The binder covers a patch of beta strands and adjoining loops on a nucleoside phosphorylase domain-containing protein from Flavisolibacter tropicus. This surface combines an exposed strand edge, nonpolar side chains and several charged residues.

Target sequence: MHLALSATSRVRDIKEAFHVAFPFLKLEFGKKNYNKYKSAFVDDVTSDDTLLVNIIGTIRQDGIDIAPTQSVGEVALMFQQQFNLPVLVFRKMGTVWIETSETNKLTLEKQNQIGEEALLLIKRSRDIY

Starting minibinder, 63 residues: MKLRFLVEEEYVDEFEKFLKRFLRWLRNEGVEVNVYIKNGPGYQFVTVDMKNPEDLIRRLRER

Structure prediction before any mutation:
């Protein structure tokens, strides 16, 4: 995917472009909080309505390019290096989204394929618990 | 080890049923687990923090 950015760009613009390219993935920007032990902990996601300039400061004219052959780790590194912004990529697991950090070396297209296959299997399977 | 879930509000009741079964299973396997829930507009952000999952992971790989 490619997305041009401007001073009016919002978090939802990146998320929507990403989700169109990868229907079984969801990109979110994490919100850090500090627990009582002063350890940073991502415990929420940033609102869709948030202006990008409010979380990354200056918007450059270059935009964002994300390819299906990149891994979740590579995408996260790009956002960390260019914007100092934590990124979470979730994969569809039935009716919920699960974070992909344990598989962050897989390509985005493989992650998306796994999400599609998981949904199909859940629709066909019976839950026996 | 932390597992993070993003749960849309229409599926929260269904997810809570899954989570209760999952937590019971983890505790029966001897895993100490803490759960943190952050509510946002239209979603829950859920973290399952397993403190000592190493023995369970090893057993699952042996199966």
């Amino acid at each position: 995917m490619h997305l041009a950015l401007s001073a009016t760009s919002r978090v939802r613009d990146i998320k929507e472009a990403f989700h169109v390219a990868f229907p079984f993935l969801k990109l979110e920007f994490g919100k850090k909080n500090y627990n009582k032990y002063k350890s940073a902990f991502v415990d929420d996601v940033t609102s869709d309505d948030t202006l990008l300039v409010n979380i990354i400061g200056t918007i450059r004219q270059d935009g964002i390019d994300i390819a299906p052959t990149q891994s979740v780790g590579e995408v996260a590194l790009m956002f960390q290096q260019q914007f100092n912004l934590p990124v979470l990529v979730f994969r569809k697991m039935g009716t919920v989204w699960i974070e992909t950090s344990e598989t962050n070396k897989l390509t985005l297209e493989k992650q998306n394929q796994i999400g599609e296959e998981a949904l199909l299997l859940i629709k066909r399977s019976r839950d026996i618990y | 080890m932390k597992l993070r879930f993003l749960v849309e509000e229409e599926y929260v009741d269904e997810f809570e049923k899954f989570l209760k079964r999952f937590l019971r299973w983890l505790r029966n396997e001897g895993v100490e687990v803490n759960v943190y829930i952050k509510n946002g507009p239209g979603y829950q952000f859920v973290t399952v923090d397993m403190k000592n999952p190493e023995d369970l992971i090893r057993r699952l790989r042996e199966r």

The binder's first strand pairs with the target through backbone hydrogen bonds to target Trp97 and Glu99, while its other strands lie near target Asp44. All structures and outcomes here are computed, and none is measured. Every change is in the binder, and each variant is built on and compared with the best design so far.

## Variant 1

Q: Binder Met1 touches target Glu102, and binder Phe45 rests against target Asp43, Asp44, Val45 and Leu88. What does p.Met1Phe/p.Phe45Tyr do?

A: It is predicted to impair binding greatly, and no reliable complex emerges. The added hydroxyl may be hard to accommodate at position 45, but either change could be responsible.

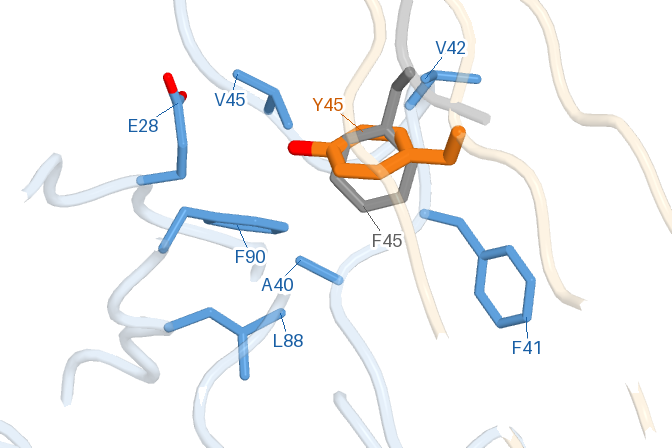
The p.Phe45Tyr change, old side chain in gray and new in orange, with target residues including Val45, Leu88 and Phe90 in blue. Each close-up shows one of several predicted models, with close polar atoms joined by dashes; the text counts only contacts that most of the models share.

## Variant 2

Q: Binder Asn34 has no stable target contact, while binder Lys38 meets target Asp44. How does p.Asn34Glu/p.Lys38Glu fare?

A: The calculation strongly disfavors it and cannot place the binder confidently. Repulsion between the new Glu38 and target Asp44 is a plausible cause.

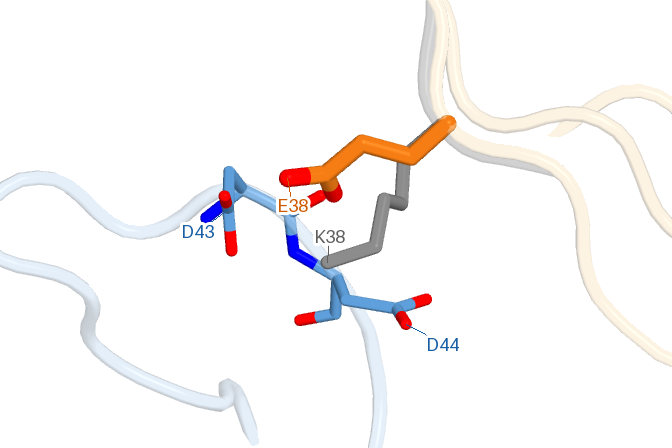
The p.Lys38Glu change, overlaid on the earlier design's pose beside target Asp43 and Asp44.

## Variant 3

Q: Binder Phe5 contacts target Ile98, and binder Leu6 contacts target Lys26, Glu28 and Phe90. What follows from p.Phe5Gln/p.Leu6Met?

A: Predicted binding is severely impaired, with no dependable pose. Polar glutamine may be a poor partner for the target's isoleucine.

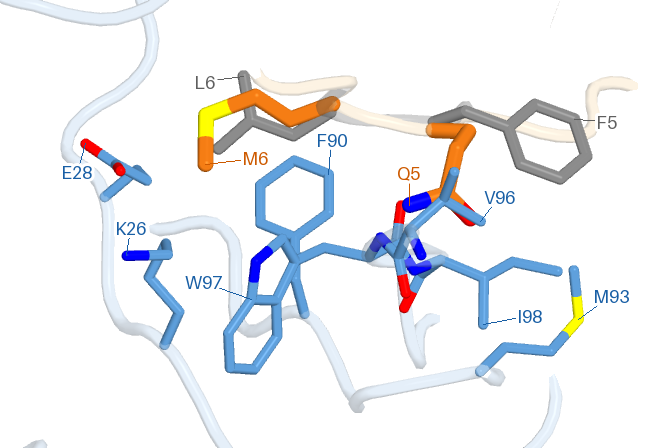
The p.Phe5Gln/p.Leu6Met changes, overlaid on the earlier pose near target Phe90, Trp97 and Ile98.

## Variant 4

Q: Binder Leu6 lies against target Lys26, Glu28 and Phe90, whereas Arg21, on the binder's helix, has no lasting target contact. What about p.Leu6Met/p.Arg21Glu?

A: This pair is predicted to improve binding and is carried forward. Met6 trades target Lys26 for Val45, keeping Glu28, Phe90 and the backbone bond to Trp97. Its flexibility may improve the fit, though Glu21 could contribute. The result also points to Gln5 as the problem in variant 3.

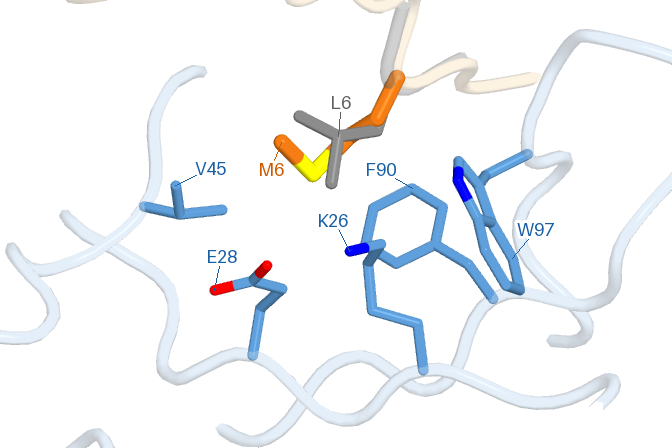
The p.Leu6Met change among target Lys26, Glu28, Val45, Phe90 and Trp97.

## Variant 5

Q: Binder Phe5 touches target Ile98, and binder Phe45 spans target Asp43 to Val45, Leu88 and Phe90. What does p.Phe5Leu/p.Phe45Asn do?

A: It is heavily disfavored by the calculation, leaving the binder's placement uncertain. Losing both rings probably removes too much nonpolar packing.

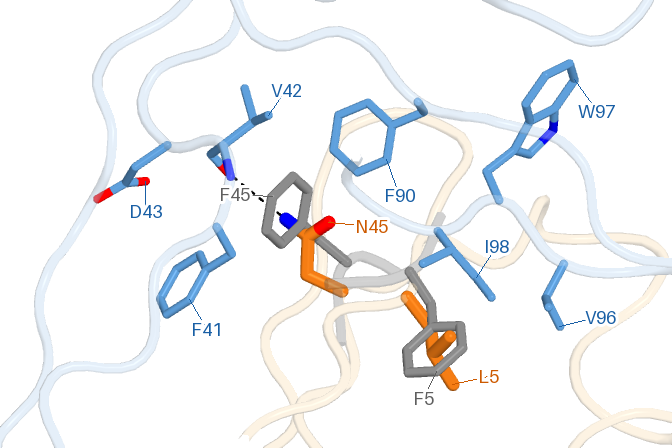
The p.Phe5Leu/p.Phe45Asn changes with target Asp43, Phe90 and Ile98.

## Variant 6

Q: Binder Met1 meets target Glu102, and binder Lys38 now forms a salt bridge with target Asp44. How does p.Met1Ala/p.Lys38His compare?

A: It is predicted to impair binding sharply, and no trustworthy pose results. Histidine, mostly uncharged at neutral pH, probably gives up the salt bridge, and alanine may lose contact too.

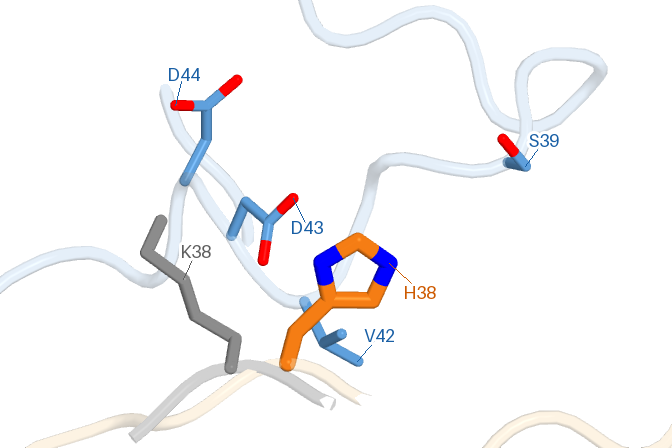
The p.Lys38His change near target Asp43 and Asp44.

## Variant 7

Q: Binder Phe5 rests on target Ile98, while binder Tyr43 hydrogen-bonds to target Asp44 and touches Val45. What happens with p.Phe5Trp/p.Tyr43Asn?

A: The calculation strongly disfavors the pair and finds no convincing complex. Tryptophan may be too bulky, or asparagine too short to replace tyrosine's contacts.

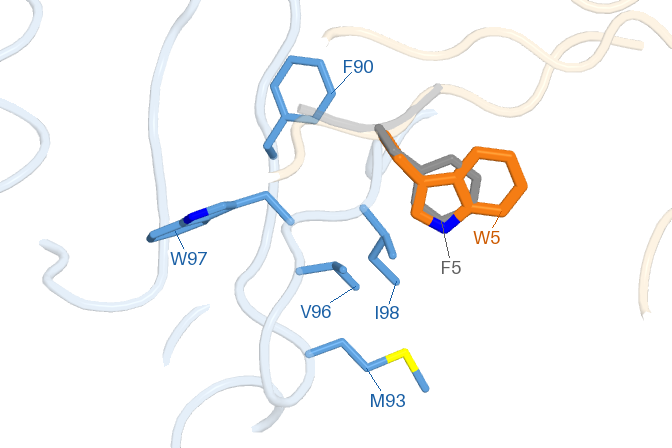
The p.Phe5Trp change beside target Met93, Val96 and Ile98.

## Variant 8

Q: Binder Glu8 only grazes target Lys26 and Trp97, as binder Glu14 does target Thr95. What is the effect of p.Glu8Trp/p.Glu14Gln?

A: Modelled binding is greatly impaired, without a reliable pose. Such light contacts do not readily explain this, although tryptophan's bulk or the lost negative charges might matter.

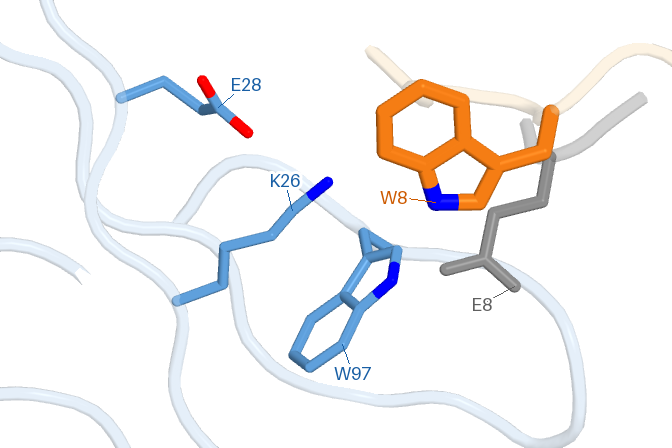
The p.Glu8Trp change with target Lys26, Glu28 and Trp97.

## Variant 9

Q: Binder Arg4 forms a salt bridge with target Glu99, and Tyr11, in a binder loop, touches target Thr95. How does p.Arg4Met/p.Tyr11Phe fare?

A: It is strongly disfavored by the calculation, and its pose is unresolved. Methionine cannot form the salt bridge, which seems the likelier cost.

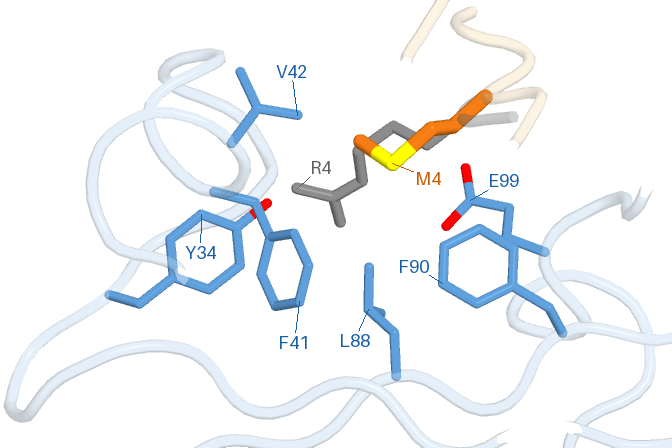
The p.Arg4Met change near target Val42 and Glu99.

## Variant 10

Q: Binder Met6 contacts target Glu28, Val45 and Phe90, while binder Phe45 covers target Asp43 to Val45, Leu88 and Phe90. What does p.Met6Phe/p.Phe45Leu do?

A: The calculation favors it, and both changes are kept. Phe6 lies against target Lys26, Glu28, Phe90 and Trp97, retaining the backbone bond. Leu45 touches target Asp44 and Phe90, while binder Lys38 loses its salt bridge. Moving the aromatic bulk from one binder strand to another may give a better fit around the target's rings.

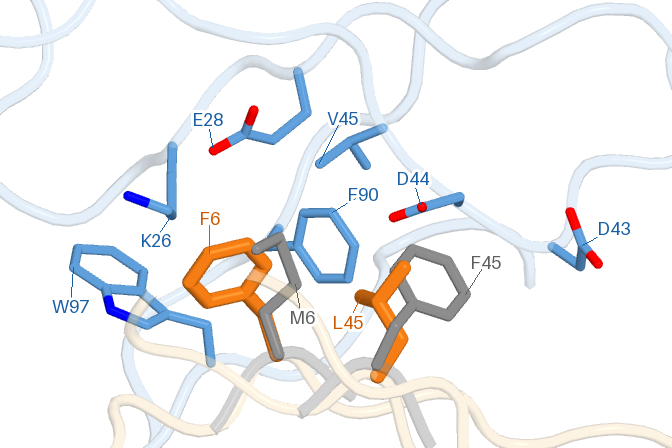
The p.Met6Phe/p.Phe45Leu changes with target Lys26, Asp44, Phe90 and Trp97.

## Variant 11

Q: Binder Arg4 pairs with target Glu99 and now hydrogen-bonds to the target's Val42 backbone. Binder Phe6 meets target Lys26, Glu28, Phe90 and Trp97. What follows from p.Arg4Met/p.Phe6Glu?

A: The changes are predicted to impair binding severely, with no credible placement. Besides removing a salt bridge, they would put an acid near target Glu28 and aromatic rings, probably a poor setting for it.

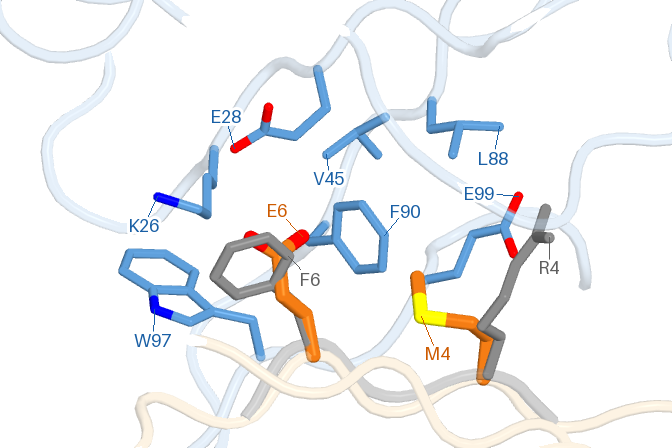
The p.Arg4Met/p.Phe6Glu changes, overlaid on the earlier pose near target Glu28, Phe90, Trp97 and Glu99.

## Variant 12

Q: Binder Met1 touches target Glu102, and binder Tyr11 leans on target Thr95. What about p.Met1His/p.Tyr11Asn?

A: The calculation strongly disfavors it. Yet His1 gains a hydrogen bond to target Glu102, Asn11 gains one to the target's Thr95 backbone, and binder Leu3 reaches target Ile98. These contacts do not explain the loss. Perhaps hydrogen bonds that compete with water cannot make up for the missing ring.

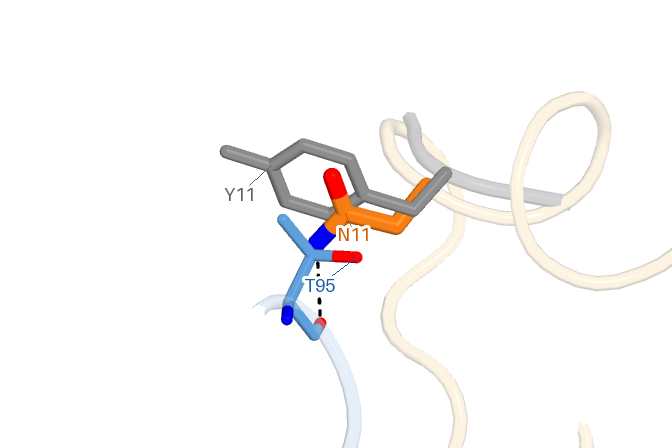
The p.Tyr11Asn change beside target Thr95.

## Variant 13

Q: Binder Tyr11 contacts target Thr95, while Met50, in the binder's third strand, has no stable target contact. How does p.Tyr11Phe/p.Met50Leu compare?

A: Binding is predicted to improve, and both changes are carried forward. Phe11 still touches target Thr95, and binder Lys38 gains a salt bridge with target Asp43. The ring appears sufficient without its hydroxyl, and Leu50 may adjust the binder's own packing, but their contributions cannot be separated.

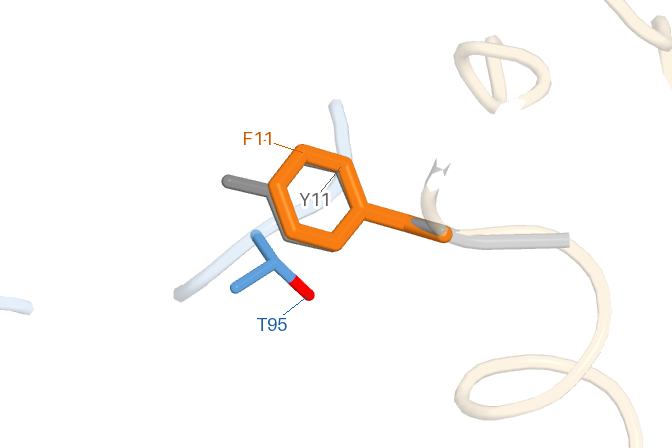
The p.Tyr11Phe change beside target Thr95.

## Variant 14

Q: Binder Phe11 rests on target Thr95, and binder Leu45 on target Asp44 and Phe90. What does p.Phe11Leu/p.Leu45Ile do?

A: It is predicted to impair binding greatly. Leu11 keeps the contact with target Thr95, while Ile45 touches target Asp44 and Val45 but loses Phe90. That loss, or the missing ring at position 11, may explain why swaps among nonpolar residues cost so much.

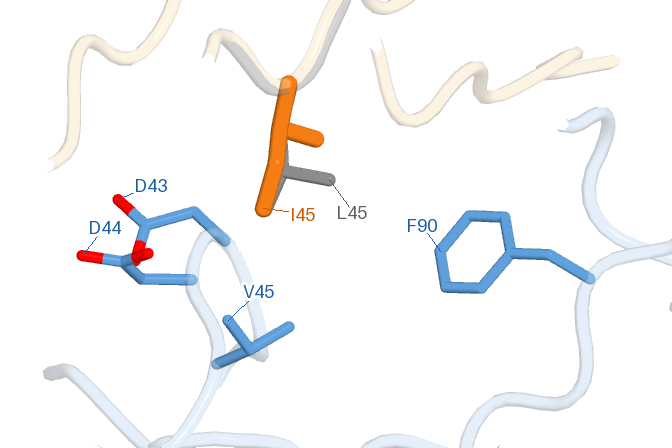
The p.Leu45Ile change with target Asp44, Val45 and Phe90.

## Variant 15

Q: Binder Lys38 forms a salt bridge with target Asp43, and binder Leu45 meets target Asp44 and Phe90. What happens with p.Lys38Glu/p.Leu45Met?

A: The pair is heavily disfavored by the calculation and yields no dependable complex. As in variant 2, repulsion from the target's aspartates is plausible, though methionine may contribute.

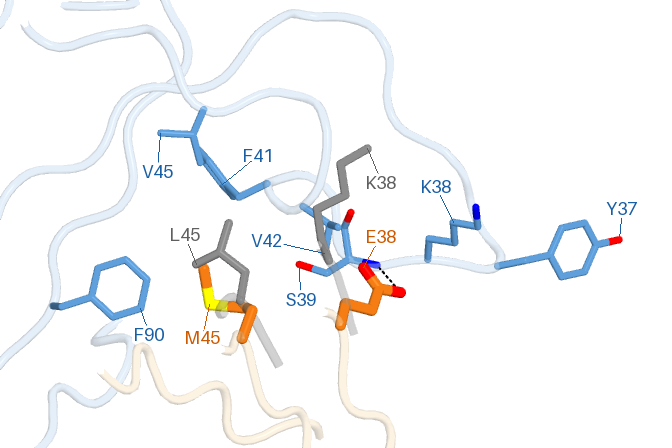
The p.Lys38Glu/p.Leu45Met changes with target Phe41, Val42, Val45 and Phe90.

## Variant 16

Q: Binder Phe6 contacts target Lys26, Phe90 and Trp97, and Phe15, on the binder's helix, contacts target Val96. How does p.Phe6Tyr/p.Phe15His fare?

A: Predicted binding is sharply impaired. Both positions keep their partners, but binder Lys38 loses its salt bridge to target Asp43. Pressing more polar rings against nonpolar groups may also carry a cost for shedding water.

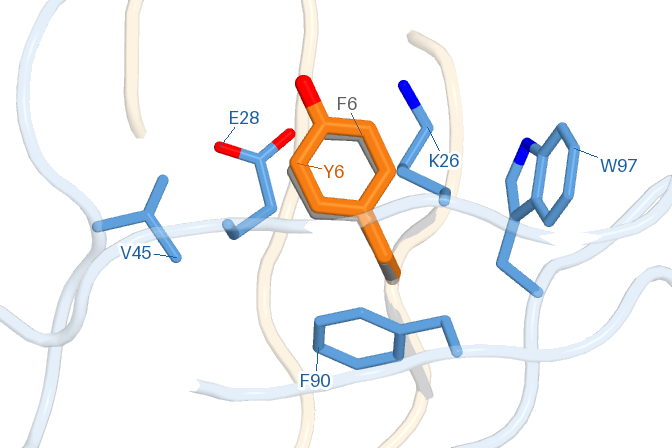
The p.Phe6Tyr change among target Lys26, Phe90 and Trp97.

## Variant 17

Q: Neither Glu21 nor Asn28, both on the binder's helix, touches the target consistently. What is the effect of p.Glu21Arg/p.Asn28Arg?

A: Predicted binding is essentially unchanged, and the pair is not kept. Neither arginine makes a stable target contact. Restoring Arg21 without evident cost suggests that the gain in variant 4 owes more to position 6.

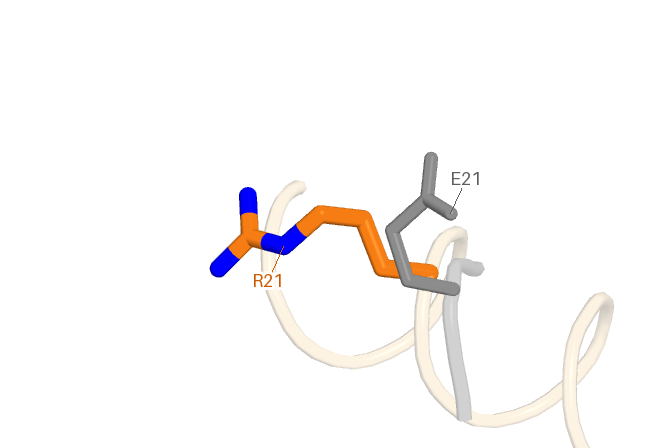
The p.Glu21Arg change, with no target residue near enough to show.

## Variant 18

Q: Binder Arg4 engages target Glu99 and the Val42 backbone, and binder Phe6 meets target Lys26, Phe90 and Trp97. What does p.Arg4Lys/p.Phe6Tyr do?

A: The calculation strongly disfavors it. Lys4 keeps the hydrogen bonds but loses the salt bridge to target Glu99, while Tyr6 retains the ring's contacts. Arginine's reach and forked tip may matter, although tyrosine, shared with variant 16, is also suspect.

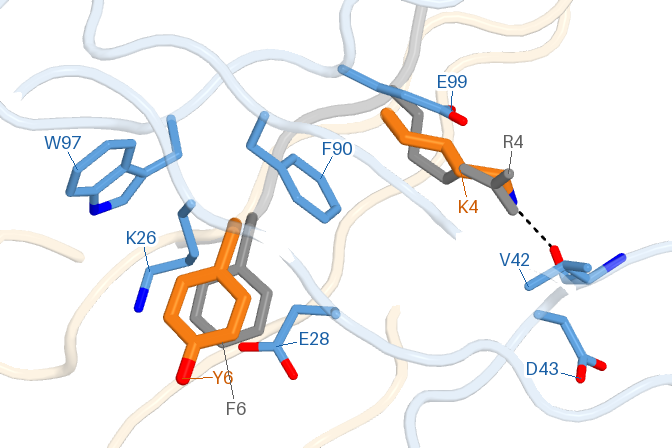
The p.Arg4Lys/p.Phe6Tyr changes with target Val42, Phe90, Trp97 and Glu99.

## Variant 19

Q: Asn34 and Asn39, in the binder's second strand, lack lasting target contacts. How does p.Asn34Asp/p.Asn39Asp compare?

A: The calculation is about neutral, so the best design so far stands. Neither aspartate engages the target consistently, which probably explains why the added charge is tolerated.

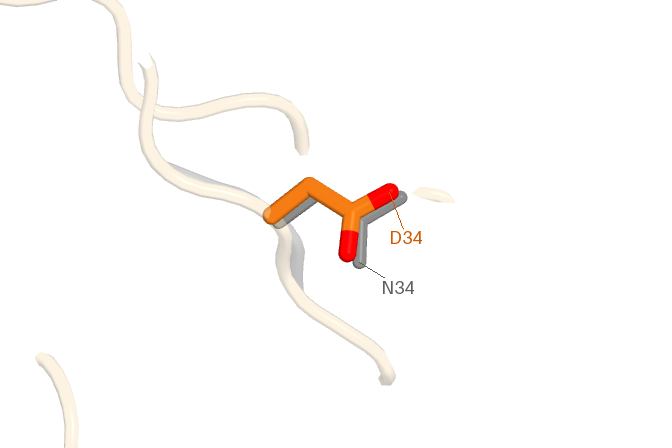
The p.Asn34Asp change, with no target residue close enough to draw.

## What this target wants

The best design overall is variant 13, which the calculation strongly favors over the start. It carries p.Leu6Phe/p.Tyr11Phe/p.Arg21Glu/p.Phe45Leu/p.Met50Leu, and its interface is predicted with confidence.

Final sequence: MKLRFFVEEEFVDEFEKFLKEFLRWLRNEGVEVNVYIKNGPGYQLVTVDLKNPEDLIRRLRER

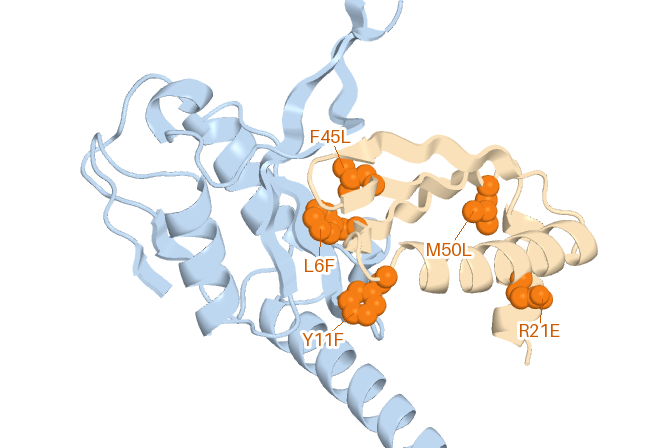
The whole final complex, with the target pale blue, the binder pale orange and side chains that differ from the start as orange spheres.

Because changes always come in pairs, preferences at single positions are inferences. The predictions favor a binder strand paired with the backbone of target Trp97 and Glu99. On it, binder Arg4 makes a salt bridge to target Glu99, Phe5 covers target Met93 and Ile98, and Phe6 meets target Lys26, Phe90 and Trp97. Nearby, they favor nonpolar rings at binder positions 11 and 15, against target Thr95 and Val96.

Toward the target's acidic stretch, the predictions favor a positive binder Lys38 beside target Asp43 and Asp44, and a binder Tyr43 that hydrogen-bonds to the latter. Alongside binder Phe6, they favor leucine at position 45, reaching target Phe90. Binder positions 21, 28, 34 and 39 appear to tolerate changes in charge.

The predictions disfavor variants that replace binder Arg4, Phe5 or Lys38, put tyrosine or glutamate at position 6, remove the ring at 11, or make 15 or 45 more polar. Even close substitutes, such as lysine for arginine or isoleucine for leucine, appear in strongly disfavored pairs, and added hydrogen bonds do not guarantee better predicted binding.